Improving an Antibody Against a DUF493 Domain Protein

The target is a DUF493 domain-containing protein from Gammaproteobacteria, and the stretch shown may be one domain of it. The binder is an antibody Fv, a heavy-chain and a light-chain variable domain. All structures and outcomes here come from a prediction model, not from measurement, and real binding may differ.

Target sequence: MHLNEELWEFPCEFPLKVMGPSEAPLQTIFGAIINKYLPEFDPSTLGIKKSRTGKHQSVTATLWVTDKKQVLGLYEDLAAHQENSSDISLVL

Starting design: VH: EVQLVESGGGLVQPGGSLRLSCAASGFSLDGLNMHWVRQAPGKGLEWVAYIIVVVQQKYYADSVKGRFTISADTSKNTAYLQMNSLRAEDTAVYYCARFLNLFVPNLKENTYWGQGTLVTVSS VL: DIQMTQSPSSLSASVGDRVTITCRASQSIDESLAWYQQKPGKAPKLLIYSTTRRASGVPSRFSGSRSGTDFTLTISSLQPEDFATYYCQQLSFDTPFTFGQGTKVEIK

A model of the two together, with the target as the first chain:
């Protein structure tokens, strides 16, 4: 079996979406996690949308990533937050 | 060559169980997200399940919650769909697919679906 | 759940025609909408993601657009290889990531 991890071409655009209840501070949580790996990212650029009932929100970032460790770290930190709170219901 | 190959489909009685496999070759699963999508004969597409492989986070359609389990074994470079308590309405071709999140194709190719495996649930 | 209502369910067209397929979301969604092409006996193929972006290797005759909750796939000049069934899919607020019911494009 031949494995090729070079399916990623860095640097690249990496959109990442976090979903959860509208009362959760998702922009703050997501922005802080992003800044850990991408210190120059401006959290005010995060795209926020609310569901029809206003009970759910979706926060989207389009990130410029330069290596796979940034991608893996983002997923790991988001998963850790999700395990410890009800702030995040889904990462996409 | 980059491939996904589904296997494990077949005929099963209602209430039975079946495990589908999705073997990846030419790339590693651990940097990617995997989906299962199904298509009943003559019908449209239905999303079934999604896994973020690196953290083993799993999400399901309501129609399969509690009955189906998505998983991945990175040592075998294979994703799985364990299907329990099968019903006639689960009859479909099951596709595995890999995408970056939001289906962004920063990969060189976008042929990221398997060929499908047929599951028939019938008495 | 967010329903995606696709129209028309089928259409007949000739090579060279401009074809337009619409998906309407049951509520406002973000730009996470994809279009797929599927030929008989084959897996779907991604055409458009994020509403307007073509996937790698997809010809420029395919384009996506949005007006409010209406999302449109346009084929500017239909080719013989474009006779297929087309699906939209939303990936917005929560699971499930629902598909439209499909549009079959047939040769006239």
């Amino acid at each position: 079996m031949h494995l090729n991890e070079e399916l990623w071409e860095f640097p690249c655009e990496f959109p990442l979406k976090v979903m959860g209840p509208s009362e959760a501070p998702l922009q703050t949580i997501f922005g802080a996690i992003i800044n850990k790996y991408l210190p120059e990212f401006d959290p005010s650029t995060l795209g926020i949308k609310k569901s029809r009932t206003g009970k759910h929100q979706s926060v989207t970032a389009t990130l410029w990533v330069t290596d796979k460790k940034q991608v893996l770290g983002l997923y790991e930190d988001l998963a850790a937050h999700q395990e410890n709170s009800s702030d995040i219901s889904l990462v996409l | 060559e980059v491939q996904l190959v589904e296997s494990g489909g077949g005929l099963v009685q209602p209430g039975g169980s079946l495990r589908l496999s999705c073997a990846a070759s030419g790339f590693s699963l651990d940097g990617l997200n995997m989906h299962w999508v199904r298509q009943a004969p003559g019908k449209g597409l239905e999303w079934v399940a999604y896994i973020i492989v690196v953290v083993q986070q799993k999400y399901y359609a309501d129609s399969v919650k509690g009955r189906f389990t998505i998983s991945a074994d990175t040592s075998k470079n294979t994703a799985y769909l364990q299907m329990n308590s099968l019903r006639a309405e689960d009859t479909a071709v099951y596709y595995c697919a890999r995408f970056l999140n939001l289906f962004v194709p920063n990969l060189k190719e976008n042929t990221y679906w398997g060929q499908g495996t047929l599951v028939t649930v019938s008495s | 759940d967010i329903q995606m209502t696709q129209s028309p369910s089928s259409l007949s067209a000739s090579v060279g025609d401009r074809v337009t397929i619409t998906c309407r979301a049951s509520q406002s969604i973000d730009e996470s909408l994809a279009w797929y092409q599927q030929k008989p006996g084959k897996a779907p193929k991604l055409l458009i993601y994020s509403t307007t972006r073509r996937a790698s290797g997809v010809p420029s005759r395919f384009s996506g657009s949005r007006s409010g909750t209406d999302f449109t796939l346009t084929i500017s000049s239909l080719q013989p290889e474009d006779f297929a069934t087309y699906y939209c899919q939303q990936l917005s607020f929560d699971t499930p990531f629902t598909f439209g019911q499909g549009t079959k494009v047939e040769i006239k």

Residues are numbered sequentially along each chain. The site on the target joins three surfaces. A helix offers Lys68, Leu72, Tyr75, Glu76, Ala79 and Gln82. Neighboring strands offer Pro15, Lys17, Met19, Lys49, Ser58 and the greasy run Leu90 to Leu92. A loop adds Leu7 and Trp8. It is a largely greasy site with lysines along it, so consider both size and charge as you guess. Each variant is compared with the current lead, which at first is the starting design.

1. What would you expect if heavy-chain Tyr59 to Leu and light-chain Phe97 to Gly were applied together? Expect much weaker binding, by prediction. In the lead, Tyr59 hydrogen-bonds to target Gln82 and the backbone of Val91 and covers Leu90, while Phe97 rests on Leu90 and Leu92. The variant gets no pose worth trusting. Leucine cannot form the side-chain hydrogen bonds and glycine has no side chain to cover the leucines, which may be why. The lead stays.

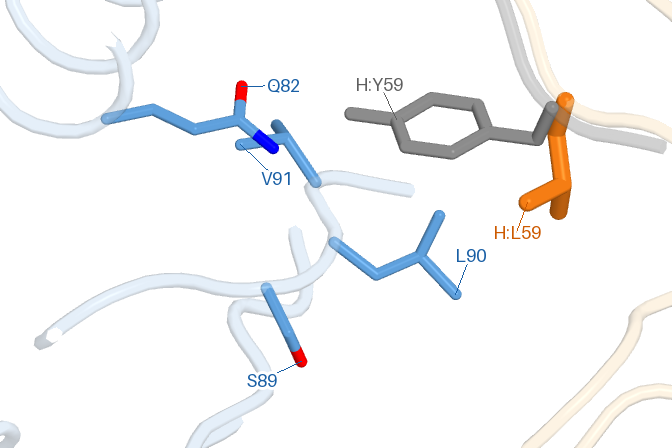
Heavy-chain Tyr59 to Leu, with the old side chain gray, the new one orange, and target Gln82, Ser89, Leu90 and Val91 blue. Throughout, dashed lines are the polar contacts of just the one model drawn; the discussion ignores those that don't recur across predictions.

2. Compared with the current lead, does the variant with heavy-chain Gly31 to Leu and light-chain Phe93 to Tyr improve binding? No, predicted binding declines sharply. Gly31 offers a backbone hydrogen bond to target Trp8, and Phe93 lies against Lys49, Lys50, Ser51 and Ser58. The model cannot place the variant reliably, so the contacts give no reason, and the two replacements cannot be told apart. The lead stays.

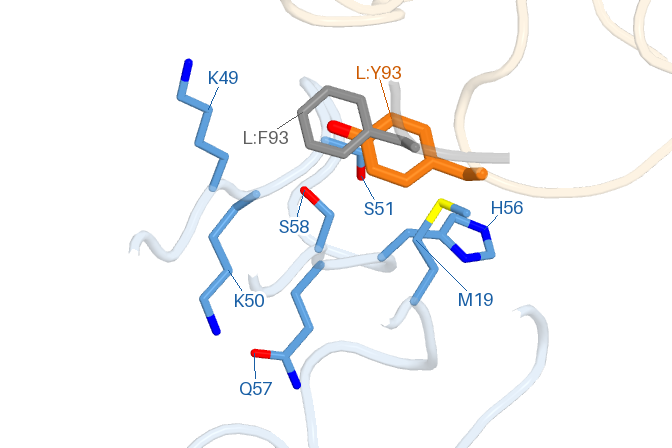
Light-chain Phe93 to Tyr, near target Lys49, Lys50, Ser51 and Ser58.

3. Would heavy-chain Ile52 to Pro with heavy-chain Lys108 to Arg make the binder better? Probably not; it is predicted to be worse. Ile52 covers target Tyr75 and Val91, and Lys108 touches Glu9; neither new residue keeps a steady contact. The pose shifts, and heavy-chain Asp30 loses its salt bridge with Lys68, though Tyr50 gains Leu90 and Asn101 gains a hydrogen bond to Tyr75. Those gains seemingly do not repay the lost greasy contact. The lead stays.

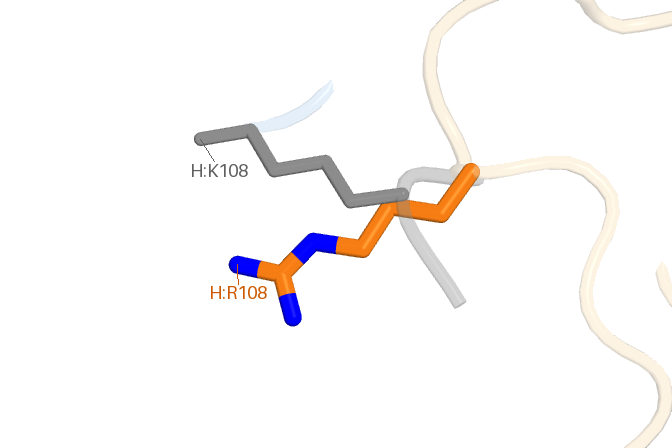
Heavy-chain Lys108 to Arg, with the old binder laid onto the new pose and no target residue close enough to draw.

4. Do heavy-chain Tyr59 to Ser, light-chain Asp30 to Gln and light-chain Arg53 to Leu together strengthen binding? No, binding is predicted to get much weaker. Asp30 forms a salt bridge with target Lys17, touches Lys49 and hydrogen-bonds to Ser58; Tyr59 holds Gln82, Leu90 and Val91; Arg53 has no steady contact. No dependable pose emerges. Glutamine carries no charge to pair with Lys17, and serine is too small to replace tyrosine's cover, so either could contribute. The lead stays.

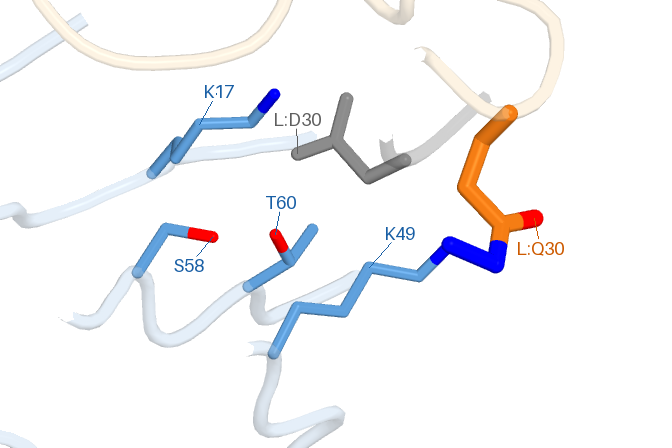
Light-chain Asp30 to Gln, near target Lys17, Lys49, Ser58 and Thr60.

5. Judge the variant with heavy-chain Phe27 to Tyr, Tyr50 to Asn and Val54 to Leu: does binding drop? Yes, by a wide margin in the prediction. Phe27 sits on target Leu7, Tyr50 on Leu92, and Val54 on Leu72 and Tyr75. The new complex is too uncertain to read. Asparagine, small and polar, probably covers Leu92 poorly, but the other two replacements may matter too. The lead stays.

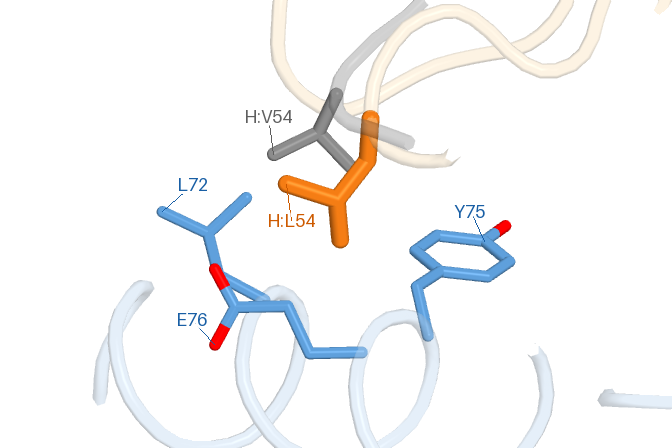
Heavy-chain Val54 to Leu, with the variant laid onto the earlier pose near target Leu72, Tyr75 and Glu76.

6. What would you expect from heavy-chain Phe27 to Val, heavy-chain Lys108 to Tyr and light-chain Asp30 to Tyr? Expect far weaker binding, according to the model. Phe27 covers target Leu7, Lys108 touches Glu9, and Asp30 pairs with Lys17. Again no trustworthy pose appears. Tyrosine cannot supply the negative charge that Lys17 had beside it, a likely though unisolated cost. The lead stays.

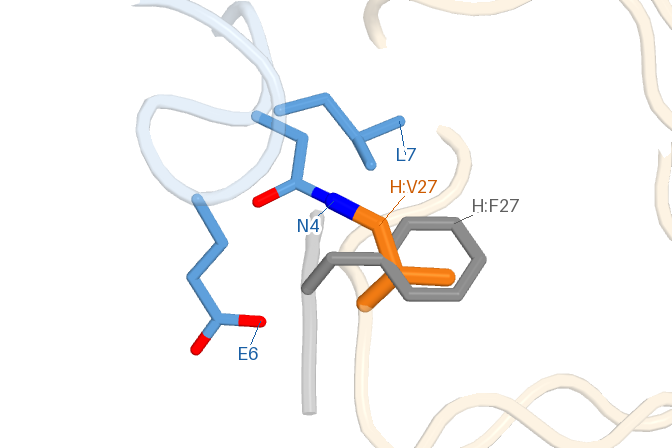
Heavy-chain Phe27 to Val, near target Asn4, Glu6 and Leu7.

7. Set against the current lead, does the variant with heavy-chain Gly31 to Leu, heavy-chain Gln57 to Leu and light-chain Ile29 to Phe improve binding? Yes, it is predicted to improve. Leu31 trades a backbone hydrogen bond to target Trp8 for contact with Trp8, Lys68 and Leu72. Leu57 gives up a hydrogen bond to Gln82, keeps Ala79 and adds Val91. Phe29 reaches Met19, Lys49, Lys50 and Ser58, where Ile29 held nothing steadily. The pose shifts, and a few contacts of the third heavy-chain loop are lost. More greasy cover is the likely reason, shared among the three. All three carry forward into a new lead.

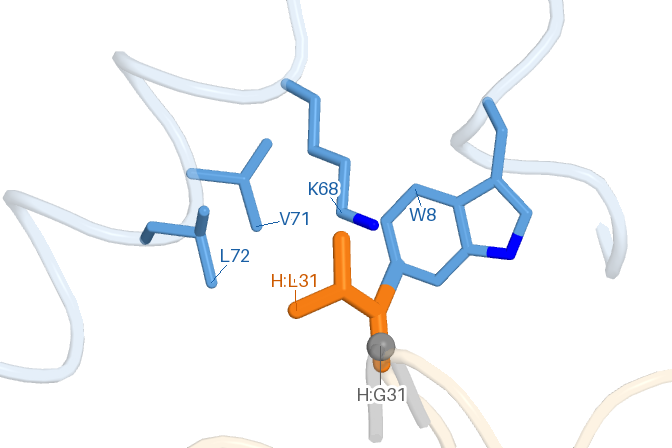
Heavy-chain Gly31 to Leu, near target Trp8, Lys68, Val71 and Leu72.

8. Would heavy-chain Leu57 to Tyr, light-chain Phe29 to Thr and light-chain Leu91 to Ser make the binder better? Probably not; it looks far worse in the prediction. Tyr57 actually finds partners, touching target Gln82, Leu90 and Val91 and hydrogen-bonding to the backbone of Ser89 and Val91. But Thr29 keeps only a backbone hydrogen bond to Lys49, and Ser91 just grazes Lys17, where Leu91 had also covered Met19 and Leu92. The small light-chain side chains may cost more than the tyrosine earns. The lead stays.

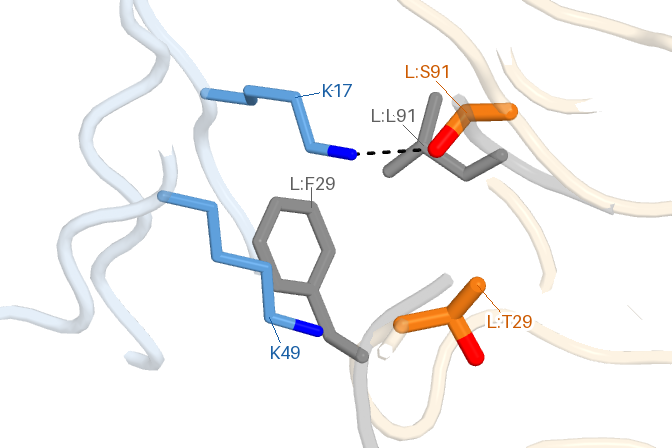
Light-chain Phe29 to Thr and Leu91 to Ser, with the old binder laid onto the new pose near target Lys17 and Lys49.

9. Do heavy-chain Leu57 to Arg and Tyr59 to Phe strengthen binding? No, the model expects it to be much weaker. Leu57 rests on target Ala79 and Val91, and Tyr59 hydrogen-bonds to Gln82 and the backbone of Val91. The variant has no pose firm enough to interpret. Phenylalanine lacks the hydroxyl needed for those bonds, and arginine brings charge to a greasy spot; either may hurt. The lead stays.

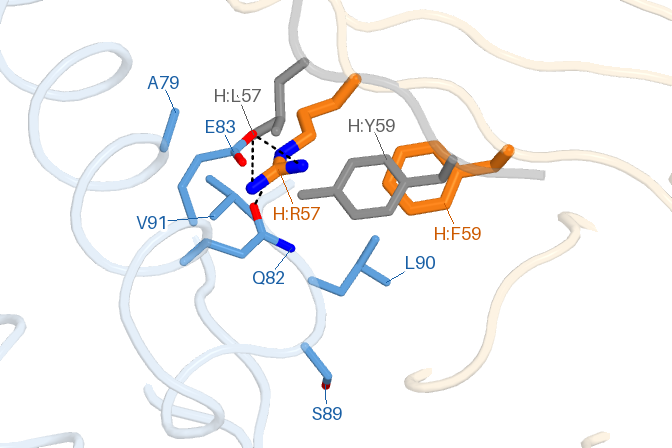
Heavy-chain Leu57 to Arg and Tyr59 to Phe, near target Ala79, Gln82, Leu90 and Val91.

10. Judge the variant with heavy-chain Leu31 to Phe, heavy-chain Val55 to Phe and light-chain Phe29 to Trp: does binding drop? Yes, steeply, by prediction. Leu31 covers target Trp8, Lys68 and Leu72; Val55 covers Tyr75, Glu76 and Ala79; Phe29 covers Met19, Lys49, Lys50 and Ser58. All three replacements are larger, and crowding is a plausible cause, but without a reliable pose it stays a guess. The lead stays.

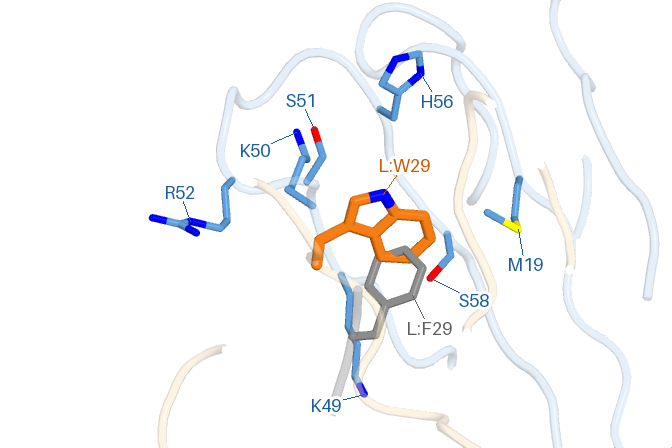
Light-chain Phe29 to Trp, near target Met19, Lys49, Lys50 and Ser58.

11. What would you expect if heavy-chain Val55 became Ile and light-chain Phe93 became Leu? Expect much weaker binding, the model suggests. Ile55 keeps target Tyr75 and Glu76 but loses Ala79, and neighboring Val54 lets go of Tyr75. Leu93 keeps only His56, where Phe93 also met Met19, Ser51, Gln57 and Ser58. Losing the broad aromatic ring probably matters, though the pair was not separated. The lead stays.

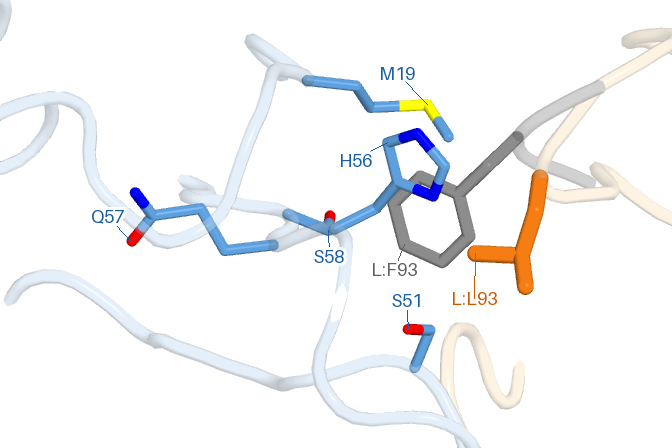
Light-chain Phe93 to Leu, near target Met19, Ser51, His56, Gln57 and Ser58.

12. Next to the current lead, is binding improved by heavy-chain Ile52 to Arg, heavy-chain Lys108 to Glu and light-chain Phe29 to Tyr? No, it is predicted to decline greatly. Arg52 touches and hydrogen-bonds to target Tyr75 but loses Val91. Residue 108 has no steady contact before or after. Tyr29 keeps Met19 and Ser58 but loses Lys49 and Lys50. The pose shifts, and heavy-chain Tyr50 loses its hydrogen bond to the backbone of Val91. Charge placed among greasy neighbors is one likely cause. The lead stays.

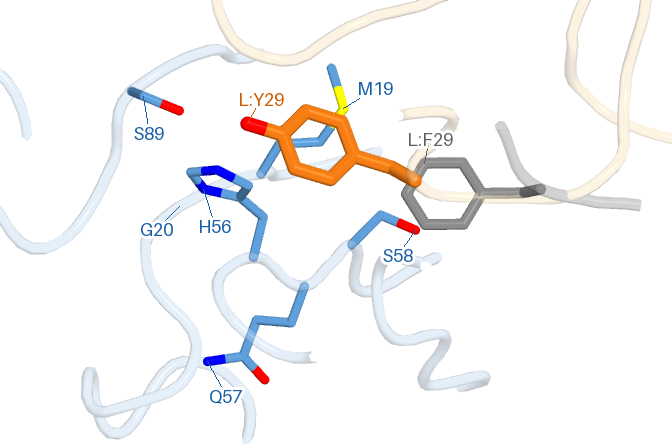
Light-chain Phe29 to Tyr, with the old binder laid onto the new pose near target Met19, His56, Gln57 and Ser58.

13. Would heavy-chain Val55 to Met, heavy-chain Tyr112 to Arg and light-chain Phe93 to Val make the binder better? Probably not; the prediction is far worse. Val55 covers target Tyr75, Glu76 and Ala79, Phe93 covers Met19, His56 and their neighbors, and Tyr112 has no steady contact. The model offers no secure pose. Valine is smaller than phenylalanine and not aromatic, which may leave part of that patch bare. The lead stays.

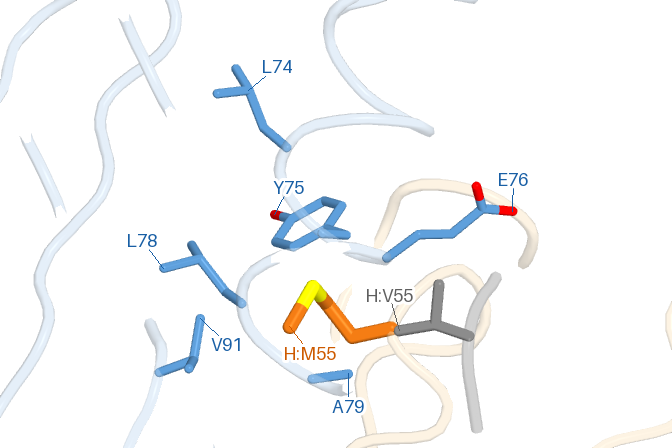
Heavy-chain Val55 to Met, with the variant laid onto the earlier pose near target Tyr75, Glu76, Ala79 and Val91.

14. Do heavy-chain Leu32 to Asp and light-chain Pro96 to Leu strengthen binding? Yes, by a large margin in the prediction. Yet the new residues do little themselves: Asp32 only grazes target Leu7 and Trp8, where Leu32 had no steady contact, and Leu96 meets Leu90 more lightly than Pro96 did. Elsewhere, heavy-chain Leu57 adds Gln82, Asn101 adds Pro15 and Val104 adds Lys17. These modest gains do not fully explain so large a change. Both replacements carry forward into a new lead.

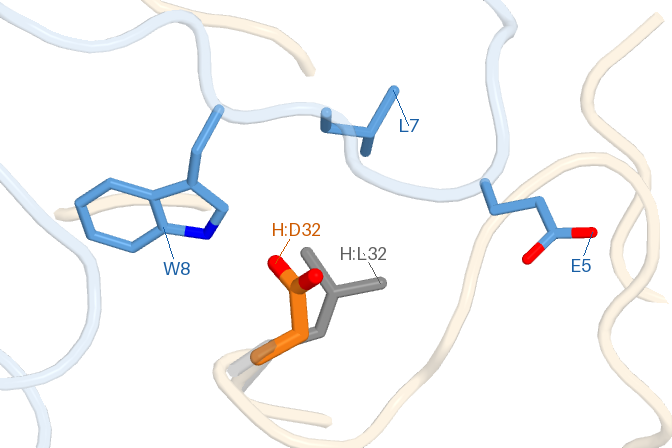
Heavy-chain Leu32 to Asp, near target Glu5, Leu7 and Trp8.

15. Judge the variant with light-chain Glu31 to Asp, Ser32 to Asp and Phe93 to Tyr: does binding drop? No, it is predicted to hold about steady. Glu31 gives up its salt bridge with target Lys17, and Asp32 takes it over. Tyr93 keeps His56 and swaps Met19 for Ser51. Heavy-chain Val104 loses Lys17 and Thr60, while light-chain Phe97 gains Leu90. Keeping a negative charge beside Lys17 may help explain the balance. With no gain, the lead stays.

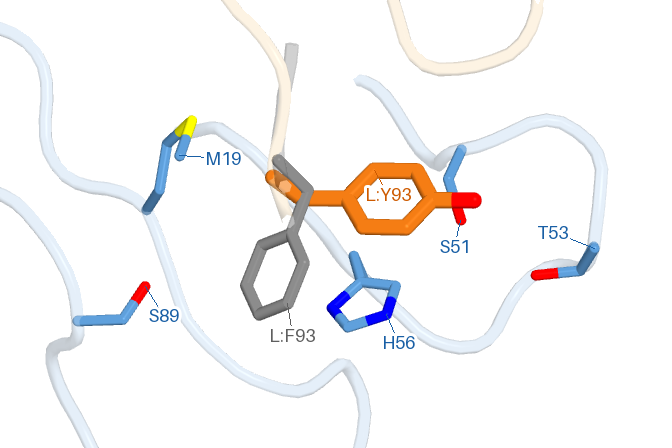
Light-chain Phe93 to Tyr, near target Met19, Ser51 and His56.

The overall best is therefore the variant with heavy-chain Leu32 to Asp and light-chain Pro96 to Leu, built on the three earlier gains. It is predicted to be far better than the starting design.

Final design: VH: EVQLVESGGGLVQPGGSLRLSCAASGFSLDLDNMHWVRQAPGKGLEWVAYIIVVVQLKYYADSVKGRFTISADTSKNTAYLQMNSLRAEDTAVYYCARFLNLFVPNLKENTYWGQGTLVTVSS VL: DIQMTQSPSSLSASVGDRVTITCRASQSFDESLAWYQQKPGKAPKLLIYSTTRRASGVPSRFSGSRSGTDFTLTISSLQPEDFATYYCQQLSFDTLFTFGQGTKVEIK

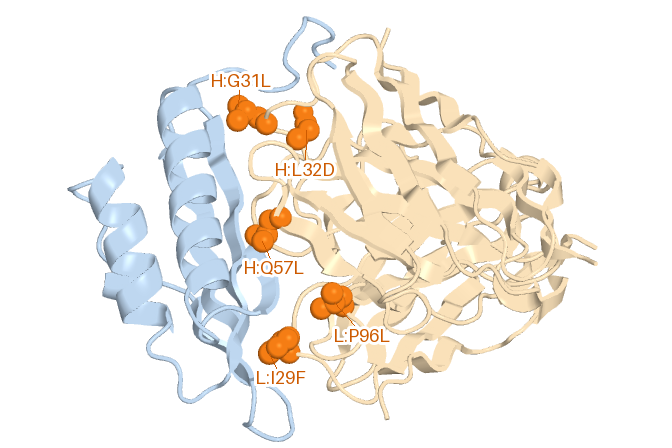
The whole final complex, target pale blue and binder pale orange, with side chains that differ from the start as orange spheres.

What does this target want from a binder? Across the helix and the Leu90 to Leu92 strand, the predictions favor medium-sized greasy side chains at heavy-chain 52, 54, 55 and 57. Every change tried at 52, 54 or 55 came in a losing group, and so did arginine at 57. Heavy-chain Tyr59 is worth keeping, since Leu, Ser and Phe all lost there, always alongside other replacements. Leucine at heavy-chain 31 suits Trp8 and Lys68 in the lead, although it also appeared in one losing pair.

On the light chain, the predictions favor phenylalanine at 29, over Met19 and the lysines, and an aromatic ring at 93. Tyrosine at 93 held steady in one group and lost in another, so it is less certain. An acid should face Lys17, and its exact position seems flexible. Be wary of charge in the greasy center, of small side chains where broad ones cover the strands, and of oversized ones in places already filled. Most replacements were tested in groups, so treat these as leanings, not rules.